The starting design is a nanobody set against a Tir chaperone (CesT) family protein from Succinivibrio dextrinosolvens. Each complex described here is a model, and each binding outcome is a prediction drawn from it. Residues are numbered sequentially along each chain, without an antibody numbering scheme.

Target: MNEQELVEAFGKRIGLPGLSLGDEQCCAVTFDQDEVIIDHENNHLFLFSELGSASGHEKLYTTMLEANHLGQSSGFGSIGLDPERGCFTLTRVLVGPYDLKLFTEQVSLFVKNVRYWKRYLTEN

Starting nanobody: QVQLVETGGGLVQPGGSLRLSCTASGFTLNAYYATWYRQAPGKQRELVAVIRTYTGRINYTDSVRGRFTISRDNTKNMVYLQMNSLKPEDTAVYYCNVNGNTSWGQGTQVTVSS

This is the structural model for those sequences.
Amino acid sequence: MNEQELVEAFGKRIGLPGLSLGDEQCCAVTFDQDEVIIDHENNHLFLFSELGSASGHEKLYTTMLEANHLGQSSGFGSIGLDPERGCFTLTRVLVGPYDLKLFTEQVSLFVKNVRYWKRYLTEN
Amino acid sequence: QVQLVETGGGLVQPGGSLRLSCTASGFTLNAYYATWYRQAPGKQRELVAVIRTYTGRINYTDSVRGRFTISRDNTKNMVYLQMNSLKPEDTAVYYCNVNGNTSWGQGTQVTVSS
Repeated sequence: MNEQELVEAFGKRIGLPGLSLGDEQCCAVTFDQDEVIIDHENNHLFLFSELGSASGHEKLYTTMLEANHLGQSSGFGSIGLDPERGCFTLTRVLVGPYDLKLFTEQVSLFVKNVRYWKRYLTEN
Repeated sequence: QVQLVETGGGLVQPGGSLRLSCTASGFTLNAYYATWYRQAPGKQRELVAVIRTYTGRINYTDSVRGRFTISRDNTKNMVYLQMNSLKPEDTAVYYCNVNGNTSWGQGTQVTVSS
């Protein structure tokens, strides 16, 4: 199953039958209030989401690095700092071969970690 | 709700240049990629360029690579398409889009004619 077929099948599974990478090779999916970009480049799919402003949160940089350690609190993704936007981000890179059930679980885990870290930033 | 307005089209001679602008409101920082499409008379709408706002990665359709440049200005909530070395086959209505929105603006007409 290639990336186009995977994203289309995923869309049908979650009740978004029009979901597709399309000619842009990327798409956006909203889970309640959390928007996730699914981005295709070469042999990789990227899950991406913005977590929130890093302004005033410099004390949390060590916490973010610790969360990335072995993927233990990042959902096996990468918490990053976007220097242009001044925000924390979460990214996860996926490679084939793809399985719809596994992909669905990976997106679910990704969204769970997005929600956790957005809340963490609000509370700290 | 996102509102998109395309401007900057016009009549230009072959080899000329134009800069298109797309003004957007209601952008969310973690959700947007932006695209330019074009539709010539009697043809289907085709992708011209895409920019992924969070990675900065850019793709162009082959026919415009090296001649067109997509860019954006986050501080002004604007997306641009710089079109150089224009050819008659670039004649079309140009449309911008954000995050694959199914609603299209009126577009801006680009006509390349001697």

The nanobody lies across an acidic patch of target strands and a neighboring loop. Its Tyr33 and Thr35 in CDR1, framework Tyr37 and CDR2 Val50 gather around target Glu24, while framework Leu47 meets target Asp23. In CDR2, Arg52 forms a salt bridge with target Asp39, Arg57 with both Asp39 and Glu41, and Tyr54 rests on target Phe48.

Every swap is in the nanobody. Each variant is built on and compared with the baseline, the best design up to that point.

## Variant 1

With Arg57 to His in CDR2 and Gly100 to Arg in CDR3, predicted binding is enhanced. Gly100 had no stable contact, whereas Arg100 forms a salt bridge with target Glu24 and hydrogen bonds to the target backbone at Ser20, Leu21 and Cys26. Arginine's long reach and multiple hydrogen donors suit this acidic loop. His57 gives up two salt bridges but hydrogen bonds to target Glu41. Both swaps enter the baseline.

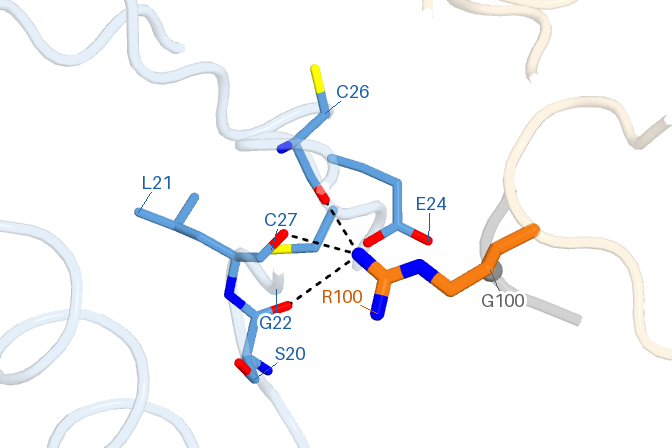
Gly100 to Arg beside target Ser20, Leu21, Glu24 and Cys26, with old side chains gray, new ones orange and target residues blue. Only one of the repeated predictions is pictured each time, with dashes for its possible hydrogen bonds; only those that persist from model to model count as bonds in the text.

## Variant 2

When Thr53 to Arg and Thr55 to Asn are applied in CDR2, modeled binding weakens sharply. Thr53 hydrogen bonded to target Arg85; Arg53 pairs with target Asp82 but brings its positive charge close to Arg85, a possible source of repulsion. Position 55 loses a faint contact with target Glu41, and the binder's Arg52 loses its salt bridge there. The baseline stands.

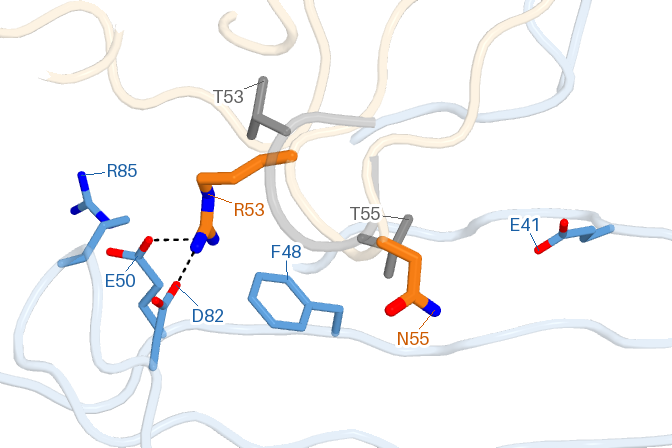
Thr53 to Arg and Thr55 to Asn near target Glu41, Asp82 and Arg85.

## Variant 3

On this prediction, Arg52 to Tyr and Tyr54 to Phe would make binding much weaker. The model cannot place the variant reliably. Tyrosine cannot reproduce Arg52's salt bridges to target Asp39 and Glu41, and phenylalanine lacks the hydroxyl that let Tyr54 bond to target Glu50. Either loss could matter, and neither swap is kept.

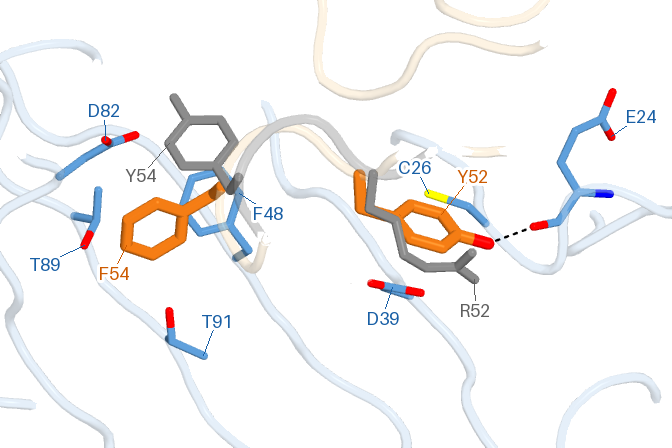
Arg52 to Tyr and Tyr54 to Phe near target Asp39, Phe48 and Asp82.

## Variant 4

Trying Tyr33 to Ile in CDR1 with Thr55 to Asn, binding rises, per the model. Tyr33 touched only target Cys26, while Ile33 also reaches Cys27 and Ile37, suggesting that a compact, branched side chain fits this nonpolar spot. Asn55 turns a glancing contact with target Glu41 into a hydrogen bond, and the binder's Tyr32 gains one to target Glu50. The pair carries forward.

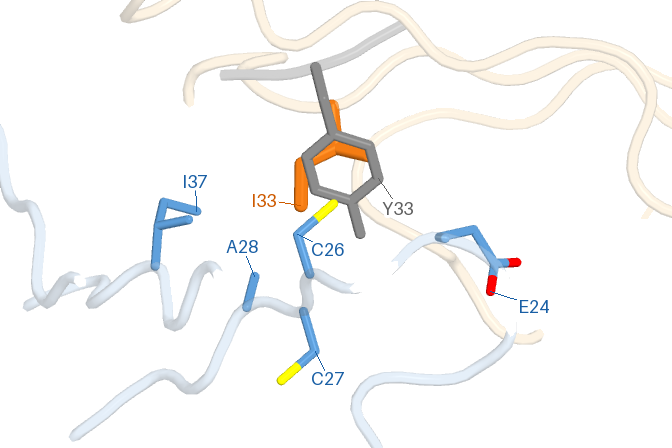
Tyr33 to Ile against target Cys26, Cys27 and Ile37.

## Variant 5

With Ala34 to Glu in CDR1 and Thr53 to Arg, predicted binding is diminished. Position 34 makes no lasting contact either way. Position 53, idle in this baseline, gains a salt bridge to target Glu84 but again crowds target Arg85. The binder's Arg100 also drops a hydrogen bond to target Ser20. The baseline is unchanged.

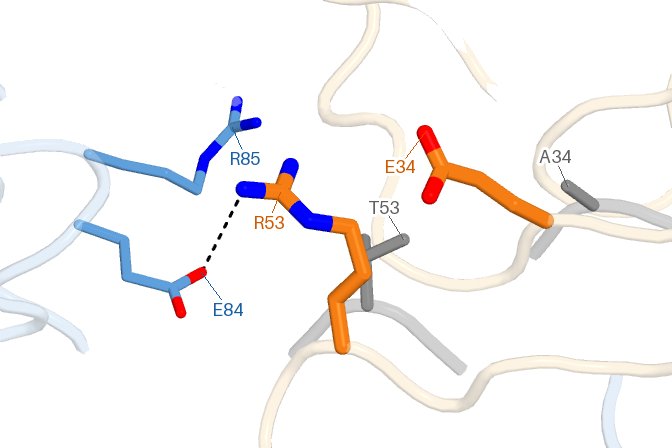
Thr53 to Arg and Ala34 to Glu, with target Glu84 and Arg85.

## Variant 6

When Leu29 to Phe and Asn30 to Ser in CDR1 join Thr53 to Arg, binding is expected to weaken greatly. Positions 29 and 30, previously marginal, both engage target Glu50, while Arg53 finds no partner. The nanobody shifts, pulling its Ile33 off target Cys27 and Ile37, which may cost more than the new contacts supply. The variant is dropped.

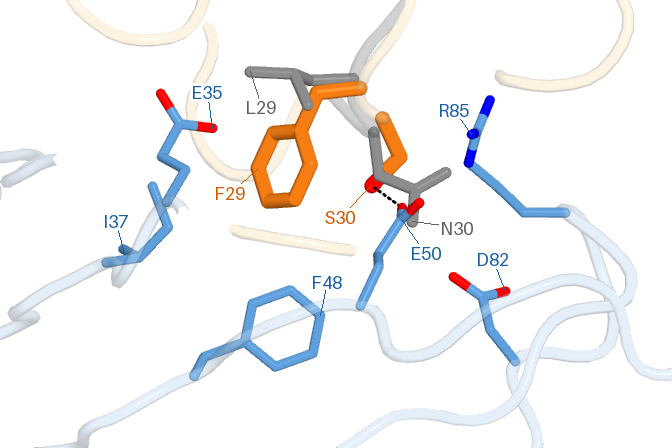
Asn30 to Ser and Leu29 to Phe near target Glu35 and Glu50, with the old binder laid onto the new pose.

## Variant 7

On this prediction, Tyr32 to Leu in CDR1 with Thr53 to Arg would make binding far weaker. Tyr32 lay against target Ile37, Phe48, Glu50 and Arg85 and hydrogen bonded to Glu50. The variant has no dependable pose, so contacts cannot show which swap is responsible. The baseline stays.

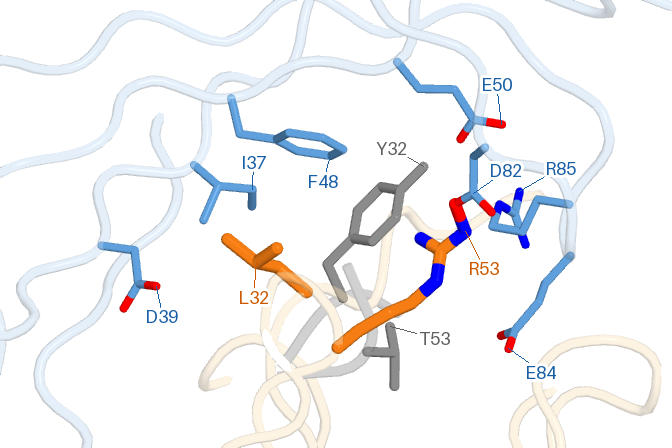
Tyr32 to Leu and Thr53 to Arg near target Ile37, Phe48, Glu50 and Arg85.

## Variant 8

Trying Tyr32 to Phe and Ile33 to Phe, binding holds about steady, per the model. Phe32 keeps none of the tyrosine's stable contacts. Phe33 retains target Cys26 and Cys27 and trades Ile37 for Glu24. The contacts do not explain why those losses cost so little. Neither swap is adopted.

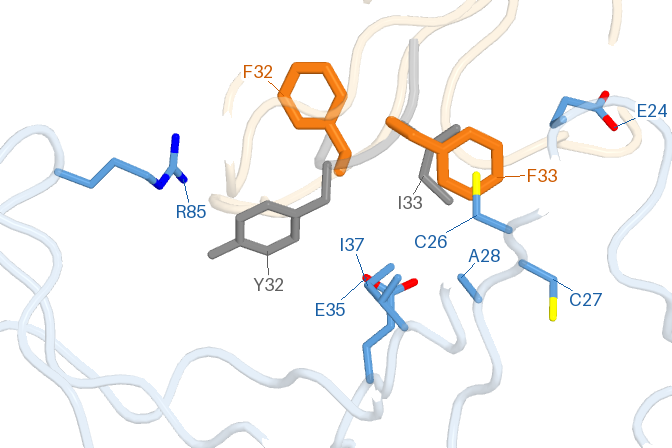
Ile33 to Phe and Tyr32 to Phe near target Glu24, Cys26, Cys27 and Ile37.

## Variant 9

With Leu29 to Phe and Thr53 to Arg, predicted binding is reduced. Position 29 exchanges a light touch on target Glu35 for one on Arg85. Arg53 bridges to both target Asp82 and Glu84, still close to Arg85, while the binder's Ile33 loses target Cys27 and Ile37. Peripheral salt bridges apparently do not repay lost central packing. The baseline remains.

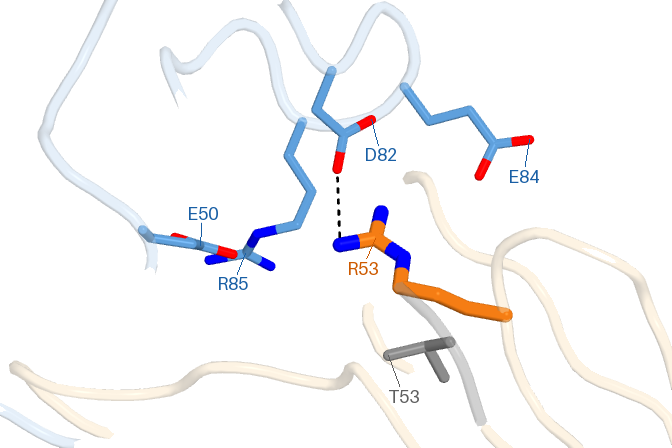
Thr53 to Arg among target Asp82, Glu84 and Arg85.

## Variant 10

When Asn30 to Ser and Thr53 to Arg are applied, modeled binding weakens severely. No trustworthy pose emerges. Asn30 only brushed the target and Thr53 had no stable contact, so lost interactions explain little. Suspicion falls on Arg53, common to several setbacks but never tested alone. Both swaps are set aside.

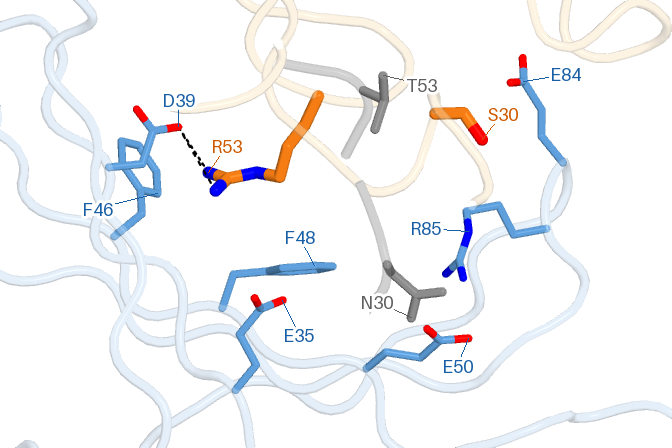
Thr53 to Arg and Asn30 to Ser near target Glu35, Glu50 and Arg85.

## Variant 11

On this prediction, Asn30 to Ser, Tyr32 to Leu and Ala34 to Glu would make binding stronger. Leu32 keeps the packing on target Ile37, Phe48 and Glu50 but leaves Arg85. Ser30 supplies a hydrogen bond to Glu50 as Tyr32's disappears, so two smaller residues seem to share the tyrosine's job. Glu34 has no stable contact. Each swap fared poorly alongside Arg53, which adds to the case against that arginine. All three join the baseline.

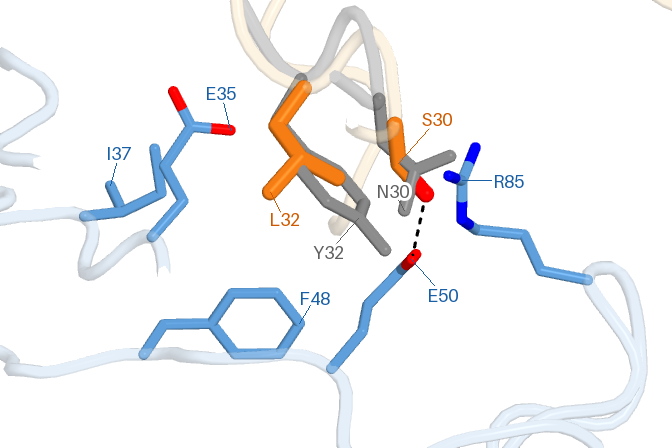
Tyr32 to Leu and Asn30 to Ser beside target Ile37, Phe48 and Glu50.

## Variant 12

Trying Leu32 to Ala, Tyr54 to Asp and Arg100 to Gly, binding drops steeply, per the model. The pose becomes uncertain. The swaps shrink two side chains that covered target Ile37 and Phe48, put a negative charge where Tyr54 bonded to target Asp39, and remove Arg100's network around target Glu24. Any of these could contribute, and none is kept.

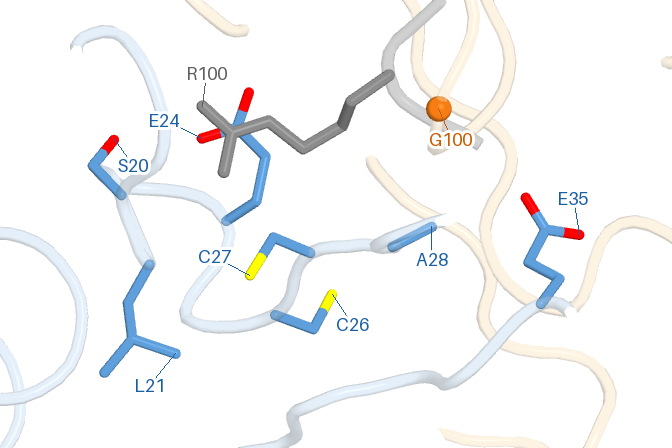
Arg100 to Gly near target Ser20, Leu21 and Glu24, with the variant laid onto the earlier design's pose.

## Variant 13

With Val50 to Lys and His57 to Lys in CDR2, predicted binding is greatly diminished. Val50 grazed target Glu24 and Cys26, and His57 hydrogen bonded to target Glu41. The model finds no convincing placement, leaving the cause unclear, but adding positive charge near acids is evidently not enough. The baseline holds.

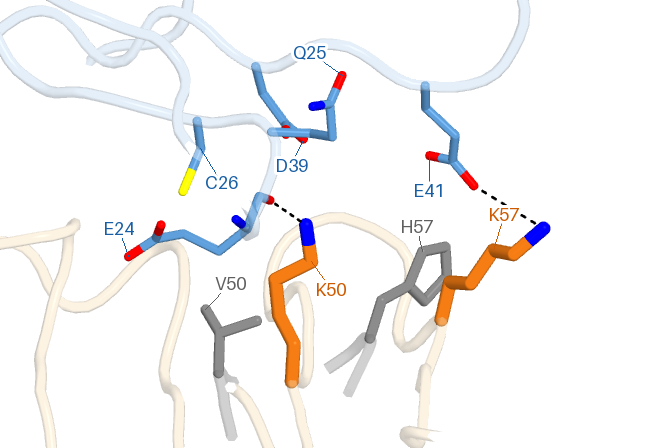
His57 to Lys and Val50 to Lys near target Glu24, Cys26 and Glu41.

## Variant 14

When Leu32 to Val, Ile33 to Val and Arg52 to Ser are applied, binding is expected to weaken sharply. The variant cannot be positioned with confidence. The shorter valines may fall short of target Ile37 and its neighbors, and serine lacks the charge and length with which Arg52 held target Asp39 and Glu41. The swaps are discarded.

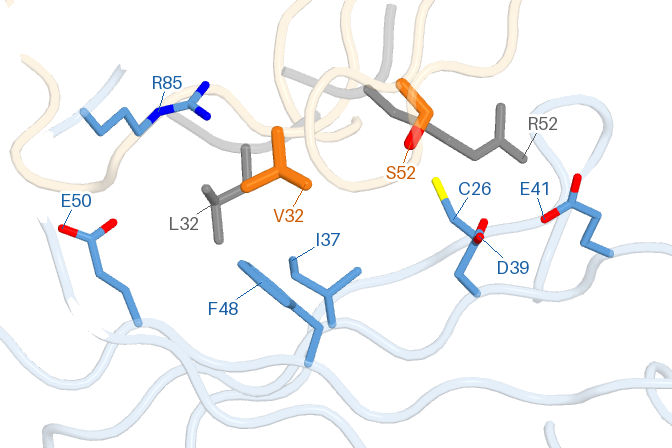
Leu32 to Val and Arg52 to Ser near target Ile37, Asp39, Glu41 and Phe48.

## Variant 15

On this prediction, Ile33 to Val and Arg52 to Tyr would make binding much weaker. Again the pose is unresolved. A large neutral residue at 52 does no evident good where a small one also fared badly, hinting that charge matters, although trimming Ile33 beside target Cys26, Cys27 and Ile37 may contribute. The baseline is retained.

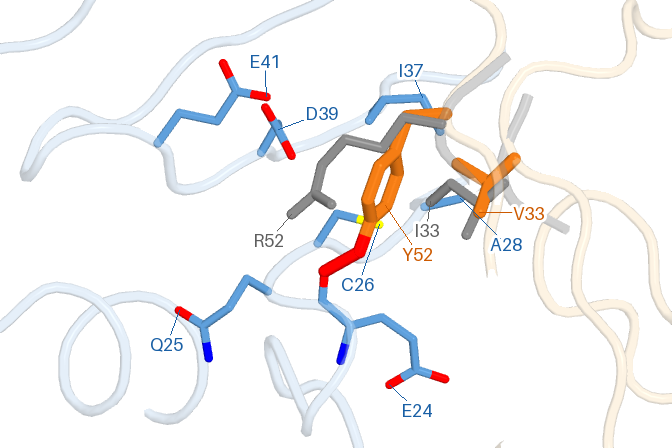
Arg52 to Tyr and Ile33 to Val near target Cys26, Ile37, Asp39 and Glu41.

## Variant 16

Trying Ala31 to Trp in CDR1 with Tyr54 to Arg, binding falls heavily, per the model. Ala31 scarcely reached target Arg85; Trp31 presses on it and on Phe48. Arg54 stays on Phe48, leaves target Ile37 and forms salt bridges with target Asp39 and Glu41. The binder's Arg52 loses its own bridge to Glu41, so the arginines may be competing. Neither swap carries forward.

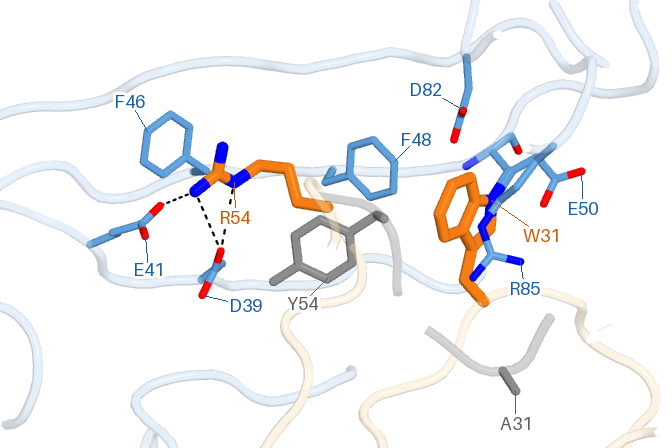
Tyr54 to Arg and Ala31 to Trp near target Asp39, Glu41, Phe48 and Arg85.

## Variant 17

With Leu29 to Phe and Ala31 to Ile, predicted binding is roughly preserved. Phe29 rests on target Glu35 as leucine did, and Ile31 comes only lightly against target Arg85, like alanine. The extra bulk finds no new partners, and the baseline stays.

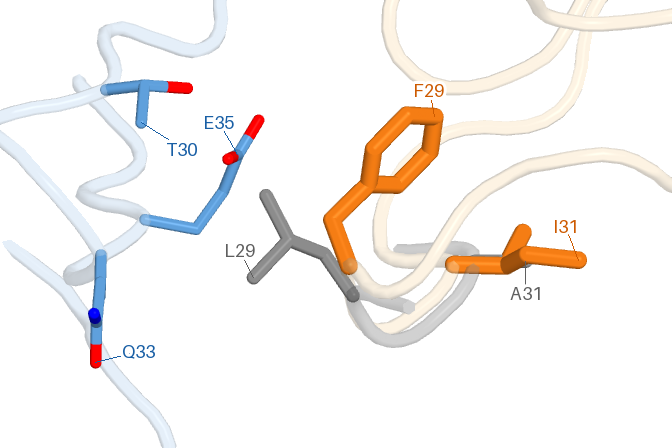
Leu29 to Phe and Ala31 to Ile near target Thr30, Gln33 and Glu35.

## Variant 18

When Leu29 to Tyr and Arg100 to Ala are applied, modeled binding weakens greatly. Tyr29 still meets target Glu35. Ala100 keeps only target Cys27, giving up the Glu24 salt bridge and all of the arginine's hydrogen bonds, the likelier cause. The binder's Ile33 also slips off target Cys27 and Ile37. The variant is not kept.

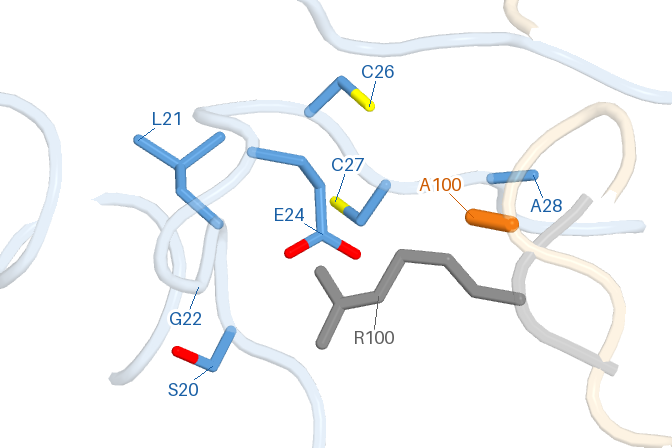
Arg100 to Ala beside target Ser20, Leu21, Glu24 and Cys27.

## Variant 19

On this prediction, Leu32 to Arg and Arg52 to Lys would make binding weaker. Lys52 preserves the salt bridges to target Asp39 and Glu41 but lacks arginine's hydrogen bond to the target's Glu24 backbone. Arg32 still covers target Ile37 and Phe48 and gains a bridge to Glu50, yet sits near the like charge of target Arg85. Either drawback could count, and the baseline stands.

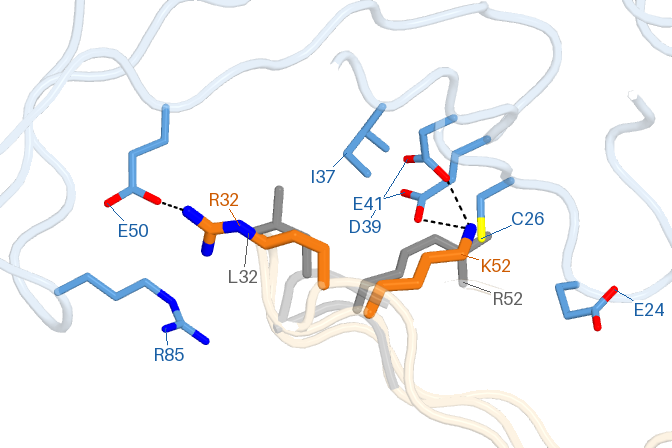
Arg52 to Lys and Leu32 to Arg near target Asp39, Glu41, Glu50 and Arg85.

## The final design

The best design is variant 11, which also carries the swaps of variants 1 and 4. It is predicted to bind far better than the start, with a confidently modeled interface.

Final nanobody: QVQLVETGGGLVQPGGSLRLSCTASGFTLSALIETWYRQAPGKQRELVAVIRTYNGHINYTDSVRGRFTISRDNTKNMVYLQMNSLKPEDTAVYYCNVNRNTSWGQGTQVTVSS

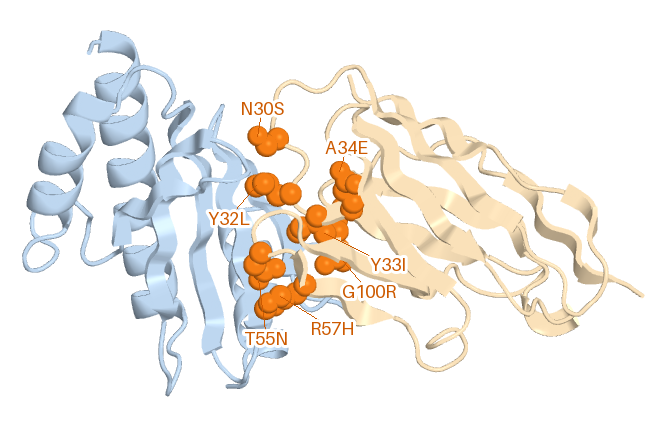
The whole final complex, with the target pale blue, the binder pale orange and the side chains that differ from the start as orange spheres.

## What this target wants

The predictions favor two arginines in the binder: Arg100 at the target's Ser20 to Cys26 stretch, and Arg52 across target Asp39 and Glu41. Each combines salt bridging with backbone hydrogen bonding. Every variant replacing either fares worse, though always with other swaps present.

Between them, the models favor medium-sized nonpolar side chains, with the binder's Ile33 on target Cys26, Cys27 and Ile37, and its Leu32 and Tyr54 on target Ile37 and Phe48. Neutral hydrogen bonders serve the surrounding acids: binder Tyr37 at target Glu24, Ser30 at Glu50, Tyr54 at Asp39, Asn55 and His57 at Glu41, and Asn99 at Glu35.

The predictions argue against shrinking Leu32 or Ile33, and show no gain from bulk at binder positions 29 and 31. They also disfavor scattering positive charge over this acidic face, especially arginine at binder position 53 near target Arg85, or at 54, where it may compete with Arg52.